# Interface variants of a minibinder against an Enterococcus plasmid stabilization system protein

The starting design is a helical minibinder of 83 residues, modelled with its third and fourth helices lying against a plasmid stabilization system protein from Enterococcus.

Target sequence: MKNYSLNISPQIENDLSEIVFYMKEIGSYETTVADFLDKIYTAFEFLKVTTLLGQTLTAKIDAPTNMRFYILEQYIIFYEIVDEIIEITRIIPTNKDYIRILGF

Starting binder sequence: MSLREYIRAVQRRVRRKSPEEVKARARELLREMERGLEEGEPDLEVAAEAYLYVHEGPGDDEEMRALRRRFRRLFRRVLRANA

Computed backbone of the complex, before any changes:
């Protein structure tokens, strides 16, 4: 497998904070929140190992883009591959209008 | 067979299995991961297949969640060994 480095966009911290805030508002246990964060970061590491899991967003929006996505449960992780770097750009719940949020 | 083709083939197999079949295969893959680590020969392809079974397979009972936790612990070790 190729060795890719991982670059996590500052926006990811905001995205995760928003999701965690919502989880706490609906009464999720601290262990549930910790497990969620662990799953998300494990997925980031997995994308580093196998960058081809995600699909290009091009087919979904009918426009050219380098953006790829990977669906993990009720969340979509958006990323790009630039040279040997995986740029993790956003994480958005599947029930949100992520096409509009991404500015397409 | 390219890596993309391999991953697609595993994904198709995972999607066709019942939750019990997924758990059975996941247990085998986790044992293989652990054996590779103990032998000093961790295999990223085994780890990738294991990831797909535990995270893309059907089922979310307590046993499946335990398999995901065990996978994450083993996966961190595989990543360190290949760093």
């Amino acid at each position: 497998m190729k060795n890719y480095s991982l670059n996590i966009s500052p926006q990811i911290e905001n995205d995760l904070s928003e999701i965690v805030f919502y989880m706490k508002e609906i009464g999720s246990y601290e262990t549930t929140v910790a497990d969620f964060l662990d799953k998300i970061y494990t997925a980031f590491e997995f994308l580093k190992v196998t960058t081809l899991l995600g699909q290009t967003l091009t087919a979904k929006i009918d426009a050219p883009t380098n953006m790829r996505f990977y669906i993990l449960e009720q969340y979509i992780i958006f990323y790009e591959i630039v040279d040997e770097i995986i740029e993790i750009t956003r994480i958005i719940p599947t029930n949100k209008d992520y096409i509009r949020i991404l500015g397409f | 067979m390219s890596l993309r083709e391999y991953i697609r083939a595993v994904q198709r197999r995972v999607r066709r299995k019942s939750p019990e079949e997924v758990k059975a295969r996941a247990r085998e893959l986790l044992r293989e991961m652990e054996r590779g680590l103990e032998e000093g020969e961790p295999d990223l392809e085994v780890a990738a297949e294991a990831y797909l079974y535990v995270h893309e397979g059907p089922g979310d009972d307590e046993e499946m969640r335990a398999l995901r936790r065990r996978f994450r612990r083993l996966f961190r070790r595989v990543l360190r060994a290949n760093a």

All structures and effects described here come from computational prediction, and none is measured.

On binder helix 3, Leu44, Ala48, Tyr51 and Leu52 cover a hydrophobic patch that includes target Phe46, Val49 and Leu53. Binder Tyr51 and Glu56 both hydrogen-bond to target Tyr70. Helix 4 sets Arg72 and Phe75 along a target helix running through Asp35, Asp38 and Thr42, while Arg4 of helix 1 rests on target Leu52. Each round mutates the running best, initially this design, and is compared with it.

## Helices 3 and 4 against the target helix

In round 1, Arg72Gly is predicted to weaken binding. The arginine forms salt bridges with target Asp35 and Asp38 and lies against Lys39 and Thr42. Glycine offers no side chain in return and tends to destabilize helices, but either explanation is an inference because the variant cannot be placed reliably.

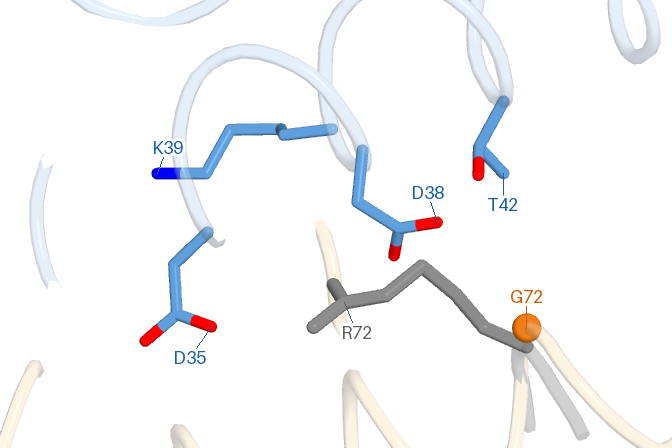
Arg72Gly near target Asp35, Asp38, Lys39 and Thr42, with the old side chain in gray, the new in orange and target residues in blue. These views use one predicted model apiece and draw its polar contacts as dashes; a bond that most other predictions lack is treated as absent in the text.

Round 2 tests Glu45Trp+Tyr51Met, which is predicted to weaken binding greatly. Binder Glu45 only grazes target Met1, whereas Tyr51 contacts target Phe46, Leu53 and Tyr70. Methionine lacks the tyrosine's ring and hydroxyl, a plausible cost, although the pose is uncertain and the two mutations are not separated.

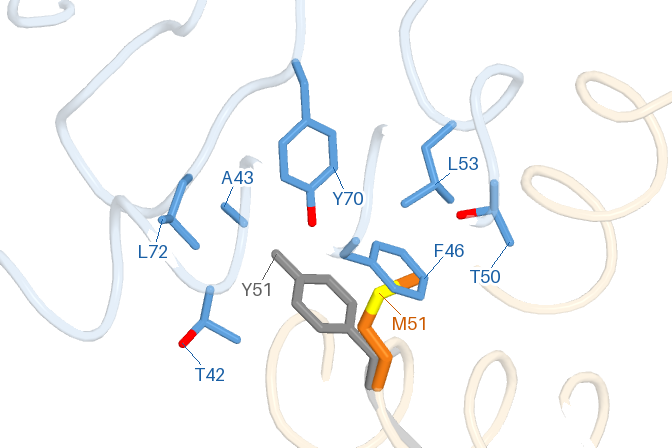
Tyr51Met, laid onto the earlier design's pose, among target Phe46, Leu53 and Tyr70.

Tyr51Met+Arg72Ser, in round 3, is also predicted to weaken binding greatly. The pair removes an aromatic ring from the hydrophobic patch and a positive charge from beside the target aspartates. No dependable pose shows what the replacements do.

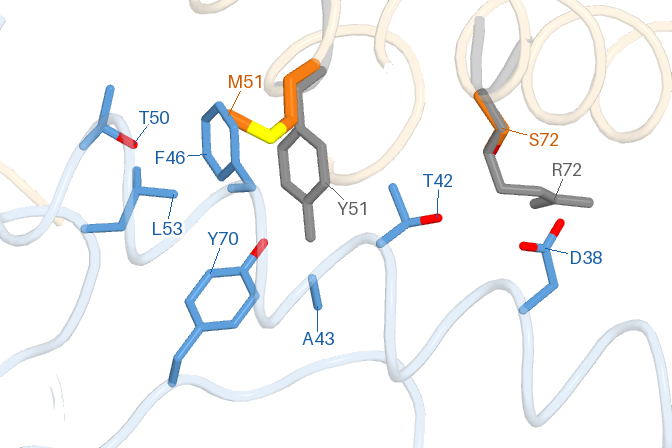
Tyr51Met+Arg72Ser, laid onto the earlier design's pose, with target Asp38, Thr42, Phe46 and Tyr70.

In round 4, Tyr51Phe+Arg72Met is predicted to weaken binding. Phenylalanine keeps the ring but cannot hydrogen-bond to target Tyr70, and methionine keeps a long side chain but cannot form salt bridges. Similar shape appears insufficient for this pair, whose placement is again unresolved.

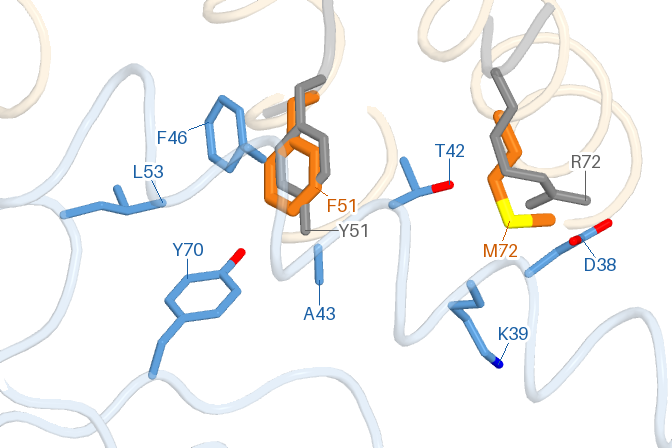
Tyr51Phe+Arg72Met with target Asp38, Lys39, Phe46 and Tyr70.

Round 5 introduces Arg72Tyr, and predicted binding weakens. The model settles on no clear arrangement. A rigid, uncharged ring may be a poor match for the polar surface around target Asp35 and Asp38.

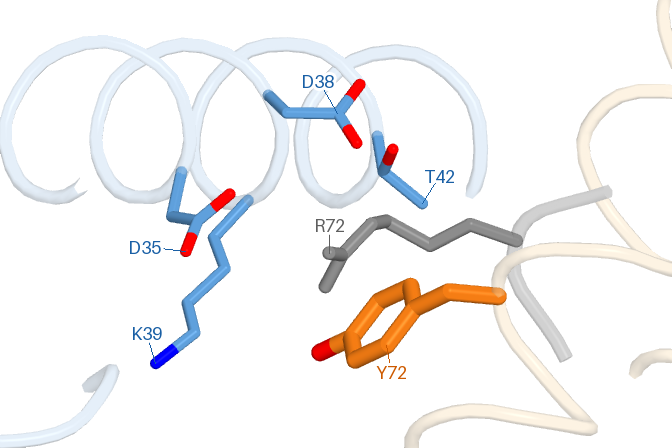
Arg72Tyr beside target Asp35, Asp38, Lys39 and Thr42.

In round 6, Ala48Val is predicted to strengthen binding. The helix 3 alanine touches only target Phe46, while valine keeps that contact and also reaches Thr50. Its two extra methyl groups probably fill a small space at the hydrophobic patch. Ala48Val is carried forward into the running best.

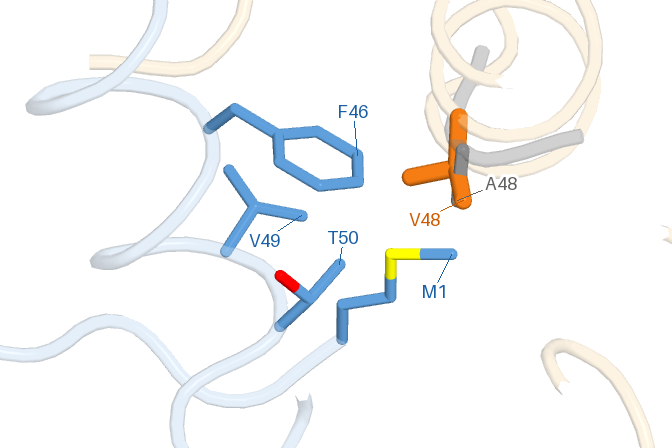
Ala48Val with target Met1, Phe46, Val49 and Thr50.

## The central patch and its periphery

Round 7 combines Arg4Asp+Arg72Ser, a pair predicted to weaken binding. Aspartate removes a positive charge near target Arg68 but only brushes target Leu52. Serine exchanges the arginine's salt bridges for hydrogen bonds to target Asp38 and Thr42. Binder Arg69 now pairs with target Asp35, and binder Phe71 meets target Thr42, but these gains apparently fall short.

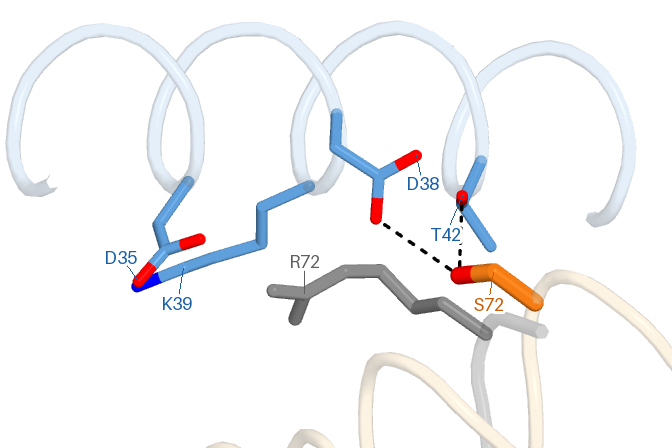
Arg72Ser facing target Asp35, Asp38, Lys39 and Thr42.

Val48Trp+Tyr51Phe, in round 8, is predicted to weaken binding. Both new rings find target surface, including Phe46, yet the binder shifts. Target Tyr70 loses its hydrogen bonds to binder positions 51 and 56, and binder Arg72 parts from target Asp35. The bulk of tryptophan, the missing hydroxyl or both may displace the binder, so new packing can come at the expense of polar contacts elsewhere.

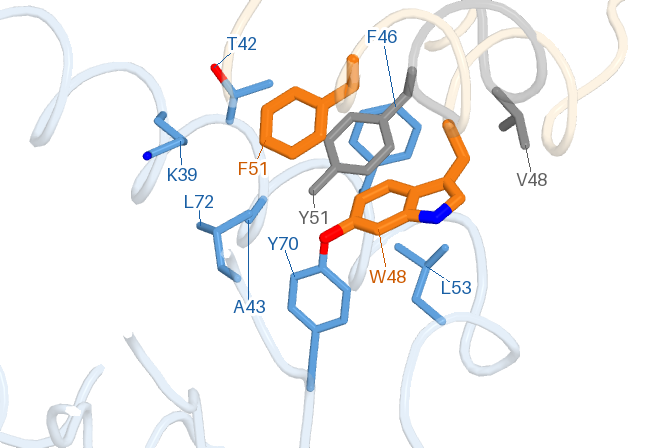
Val48Trp+Tyr51Phe among target Thr42, Phe46, Leu53, Tyr70 and Leu72.

In round 9, Leu52Val+Arg69Tyr is predicted to weaken binding. Valine touches target Phe46 just as leucine does, and tyrosine gives up only a marginal contact with target Asp35. These small differences do not explain the result.

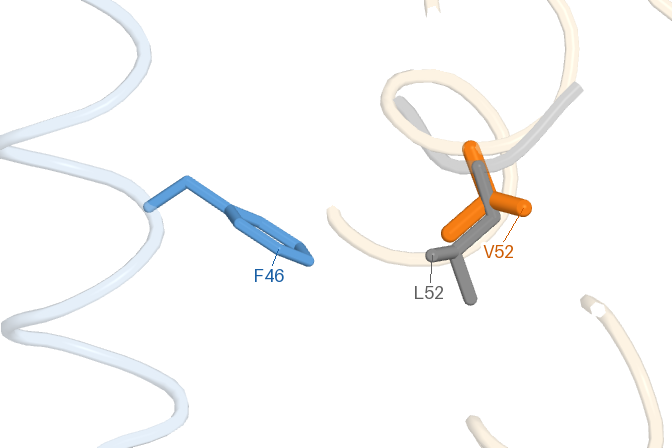
Leu52Val next to target Phe46.

Round 10 tests Arg72Ser alone, which is predicted to weaken binding. As in round 7, serine hydrogen-bonds to target Asp38 and Thr42, and binder Arg69 takes over target Asp35. Binder Tyr51 and Phe71 also gain contact with target Thr42. In this background, the rearrangement seems not to repay the loss of the arginine's salt bridges and packing.

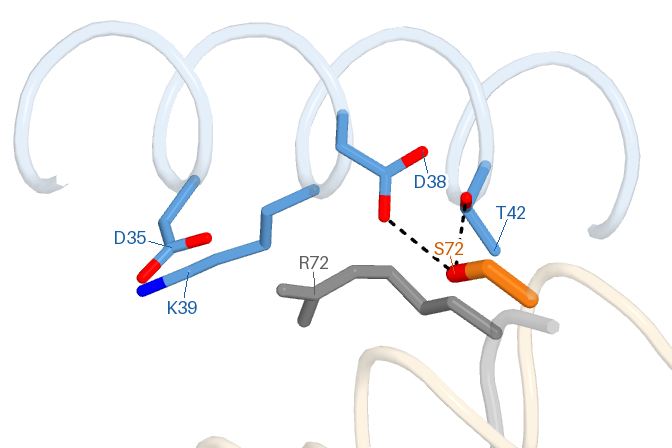
Arg72Ser with target Asp35, Asp38, Lys39 and Thr42.

With Val48Met+Arg68Tyr in round 11, predicted binding weakens sharply. Valine fits against target Phe46 and Thr50, while binder Arg68 scarcely reaches target Glu73. The longer methionine might crowd the patch, but there is no trustworthy pose, and the tyrosine could also contribute.

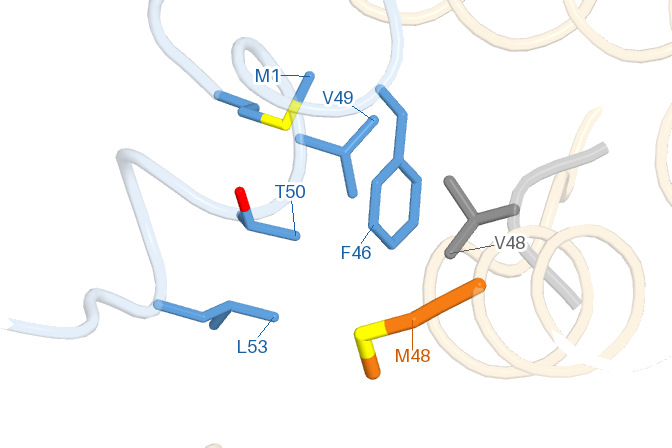
Val48Met near target Phe46, Val49, Thr50 and Leu53.

Ala83Gln, in round 12, is predicted to leave binding essentially unchanged. Neither side chain makes a lasting target contact from the binder's C-terminus, which fits the neutral result. The mutation is not retained.

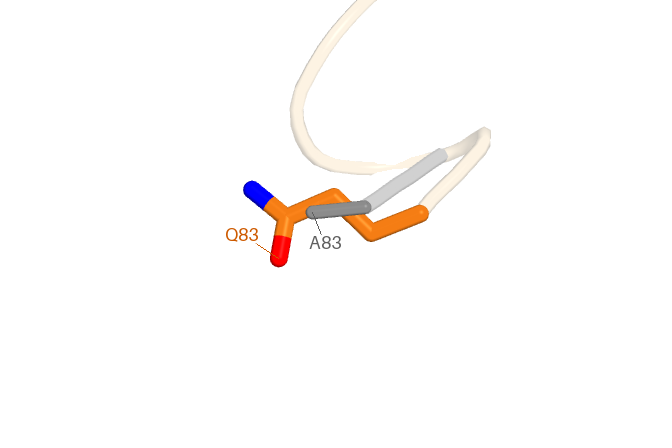
Ala83Gln, with no target residue close enough to be drawn.

In round 13, Leu3Thr+Phe75Asn is predicted to weaken binding greatly. Binder Leu3 only skims target Val49 and Thr50, whereas Phe75 lies across target Thr42, Glu45 and Phe46. A small, polar asparagine is unlikely to replace that packing, although the variant has no reliable placement and the mutation is not tested alone.

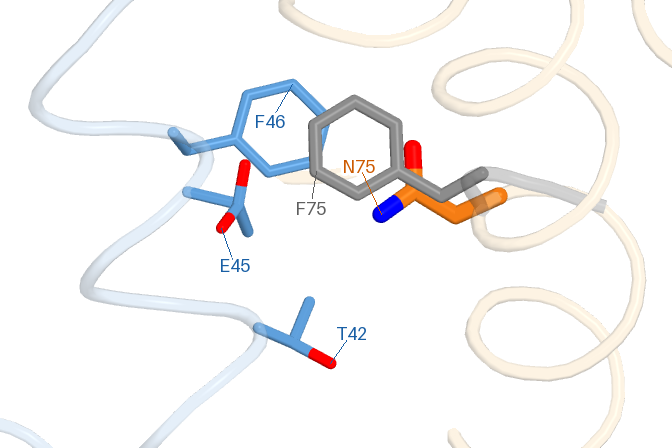
Phe75Asn beside target Thr42, Glu45 and Phe46.

Round 14 repeats Arg72Tyr, now in the Val48 background, and it is predicted to weaken binding greatly. Tyrosine cannot reproduce the salt bridges to target Asp35 and Asp38, and the pose is again uncertain. Together with round 5, this suggests that the ring suits the site poorly.

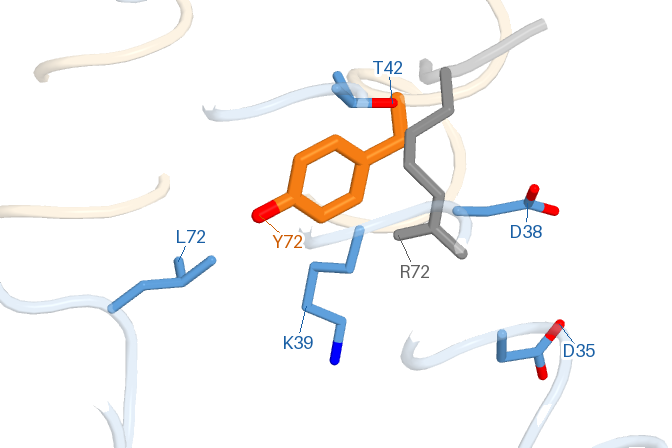
Arg72Tyr near target Asp35, Asp38, Lys39, Thr42 and Leu72.

## Helix 1 and the target loop

In round 15, Arg4Asp+Ile7Ala is predicted to strengthen binding greatly. Where arginine sits near the like charge of target Arg68, aspartate nestles against target Thr50 and Leu52 and hydrogen-bonds to the backbone of Thr51, Leu52 and Leu53. A short carboxylate is well suited to accepting such bonds from loop amides. Alanine keeps the isoleucine's contact with target Leu53 but releases Thr50. Binder Arg8 gains a hydrogen bond to the target Leu52 backbone and contact with Leu53, though it approaches target Arg68, and binder Tyr51 loses its packing against target Tyr70.

Because Asp4 makes no such bonds in round 7, where Ile7 is present, the smaller alanine may let helix 1 approach the loop. Neither mutation is tested alone, and both are carried forward.

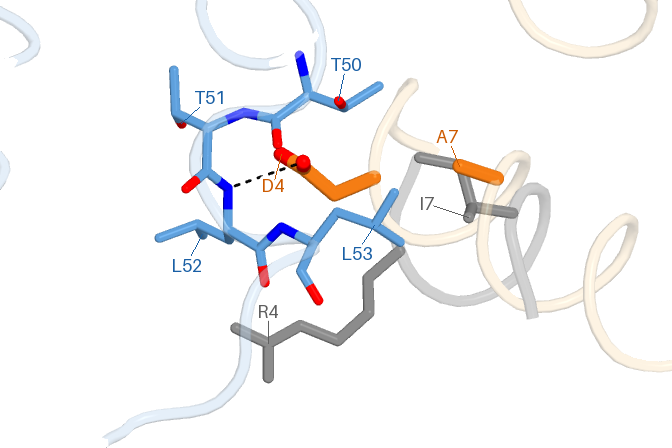
Arg4Asp+Ile7Ala with target Thr50, Thr51, Leu52 and Leu53.

Leu3Ala+Asp4Glu, in round 16, is predicted to weaken binding greatly. Alanine retains little of the leucine's contact with target Val49. Glutamate touches target Leu52 and Leu53 but makes none of the backbone hydrogen bonds, suggesting that one extra methylene spoils the geometry despite the same charge. Farther away, binder Tyr51 loses its bond to target Tyr70, and binder Arg72 leaves target Lys39.

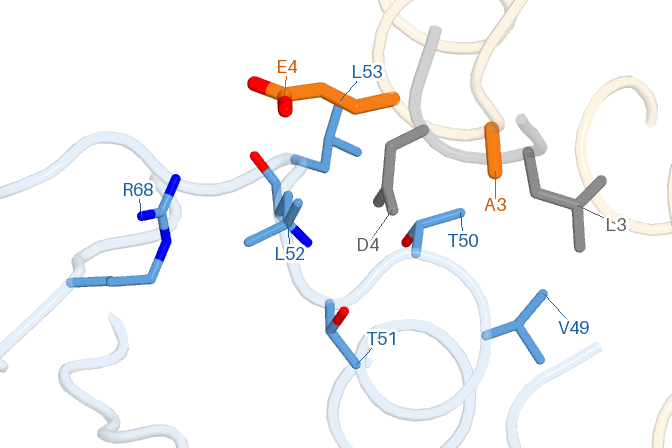
Leu3Ala+Asp4Glu with target Val49 through Leu53 and Arg68.

Round 17 tests Leu3Thr, and predicted binding stays about the same. Packing against target Val49 gives way to glancing contacts with Val49 and Thr50. This tolerance points toward Phe75Asn and Asp4Glu as the costlier mutations in rounds 13 and 16, without proving it. The running best keeps Leu3.

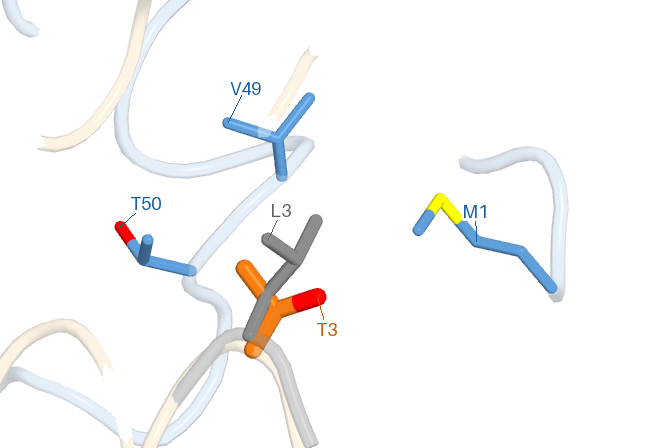
Leu3Thr near target Met1, Val49 and Thr50.

## The surface around target Thr42

In round 18, Arg72Ser is predicted to strengthen binding, and it is carried forward. Serine again replaces the salt bridges with hydrogen bonds to target Asp38 and Thr42, while binder Arg69 pairs with target Asp35 and binder Phe71 rests on target Thr42. Nearly the same exchange is unfavorable in round 10, so local contacts do not explain the reversal. The backgrounds differ only by Arg4Asp+Ile7Ala, and a firmer hold on the loop may change which arrangement suits helix 4.

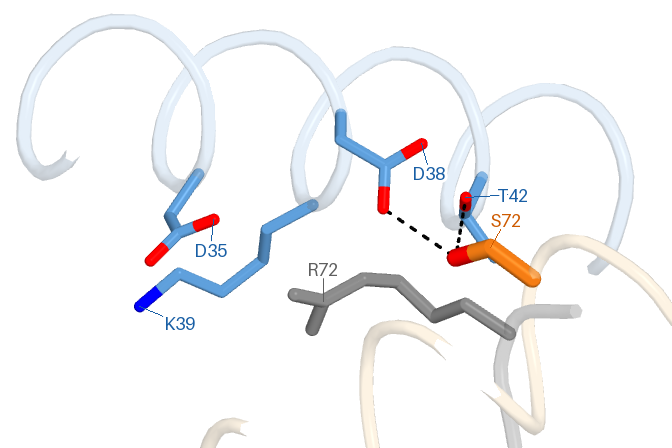
Arg72Ser alongside target Asp35, Asp38, Lys39 and Thr42.

Round 19 introduces Tyr51Leu, which is predicted to weaken binding greatly. Tyrosine spans target Thr42, Ala43 and Phe46 and hydrogen-bonds to Tyr70, whereas the leucine variant cannot be positioned with confidence. This single mutation suggests that hydrophobicity alone cannot replace the ring and its hydroxyl.

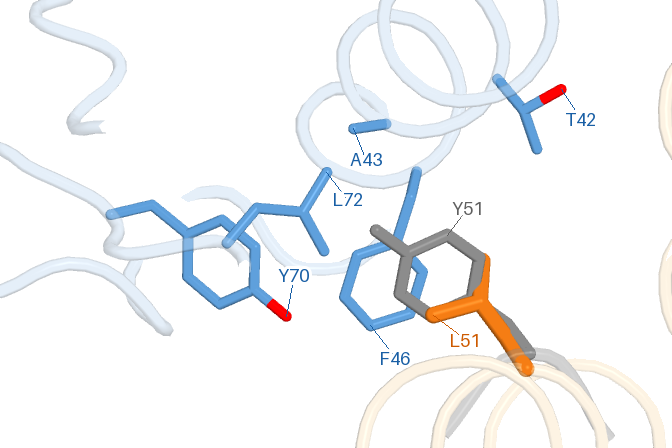
Tyr51Leu among target Thr42, Ala43, Phe46, Tyr70 and Leu72.

## The whole interface

The best design of the series is that of round 18, carrying Arg4Asp+Ile7Ala+Ala48Val+Arg72Ser. Its interface is modelled confidently, and it is predicted to bind far more strongly than the starting design.

Final binder sequence: MSLDEYARAVQRRVRRKSPEEVKARARELLREMERGLEEGEPDLEVAVEAYLYVHEGPGDDEEMRALRRRFSRLFRRVLRANA

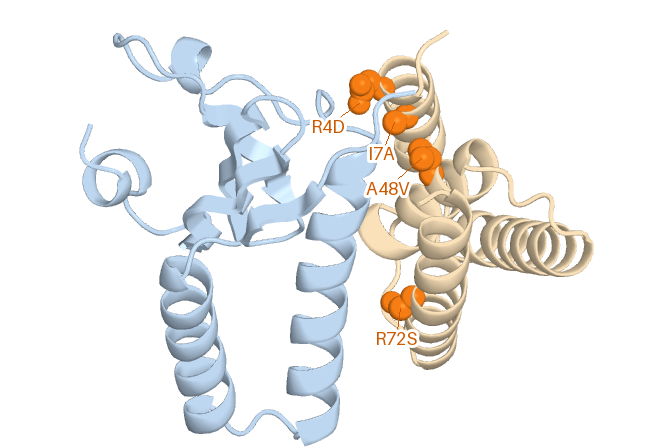
The final complex, with the target in pale blue, the binder in pale orange and side chains that differ from the start as orange spheres.

At the center of the interface, the predictions favor covering target Phe46 with binder Val48, Tyr51, Leu52 and Phe75. Binder position 51 does best with tyrosine, which joins Glu56 in hydrogen-bonding to target Tyr70, and position 48 with a compact hydrophobic side chain. At the target loop from Thr50 to Leu53, they favor a short hydrogen-bond acceptor, binder Asp4, together with a small Ala7. With that pair present, binder Ser72 is preferred opposite target Asp38 and Thr42, and binder Arg69 supplies the salt bridge to target Asp35. Without the pair, arginine is the best residue tried at position 72.

The predictions argue against replacing binder Tyr51 and against glycine or tyrosine at position 72. On the weaker evidence of paired mutations, they also disfavor large side chains at 48, glutamate at 4 and asparagine at 75. Threonine at 3 and glutamine at 83 make little predicted difference.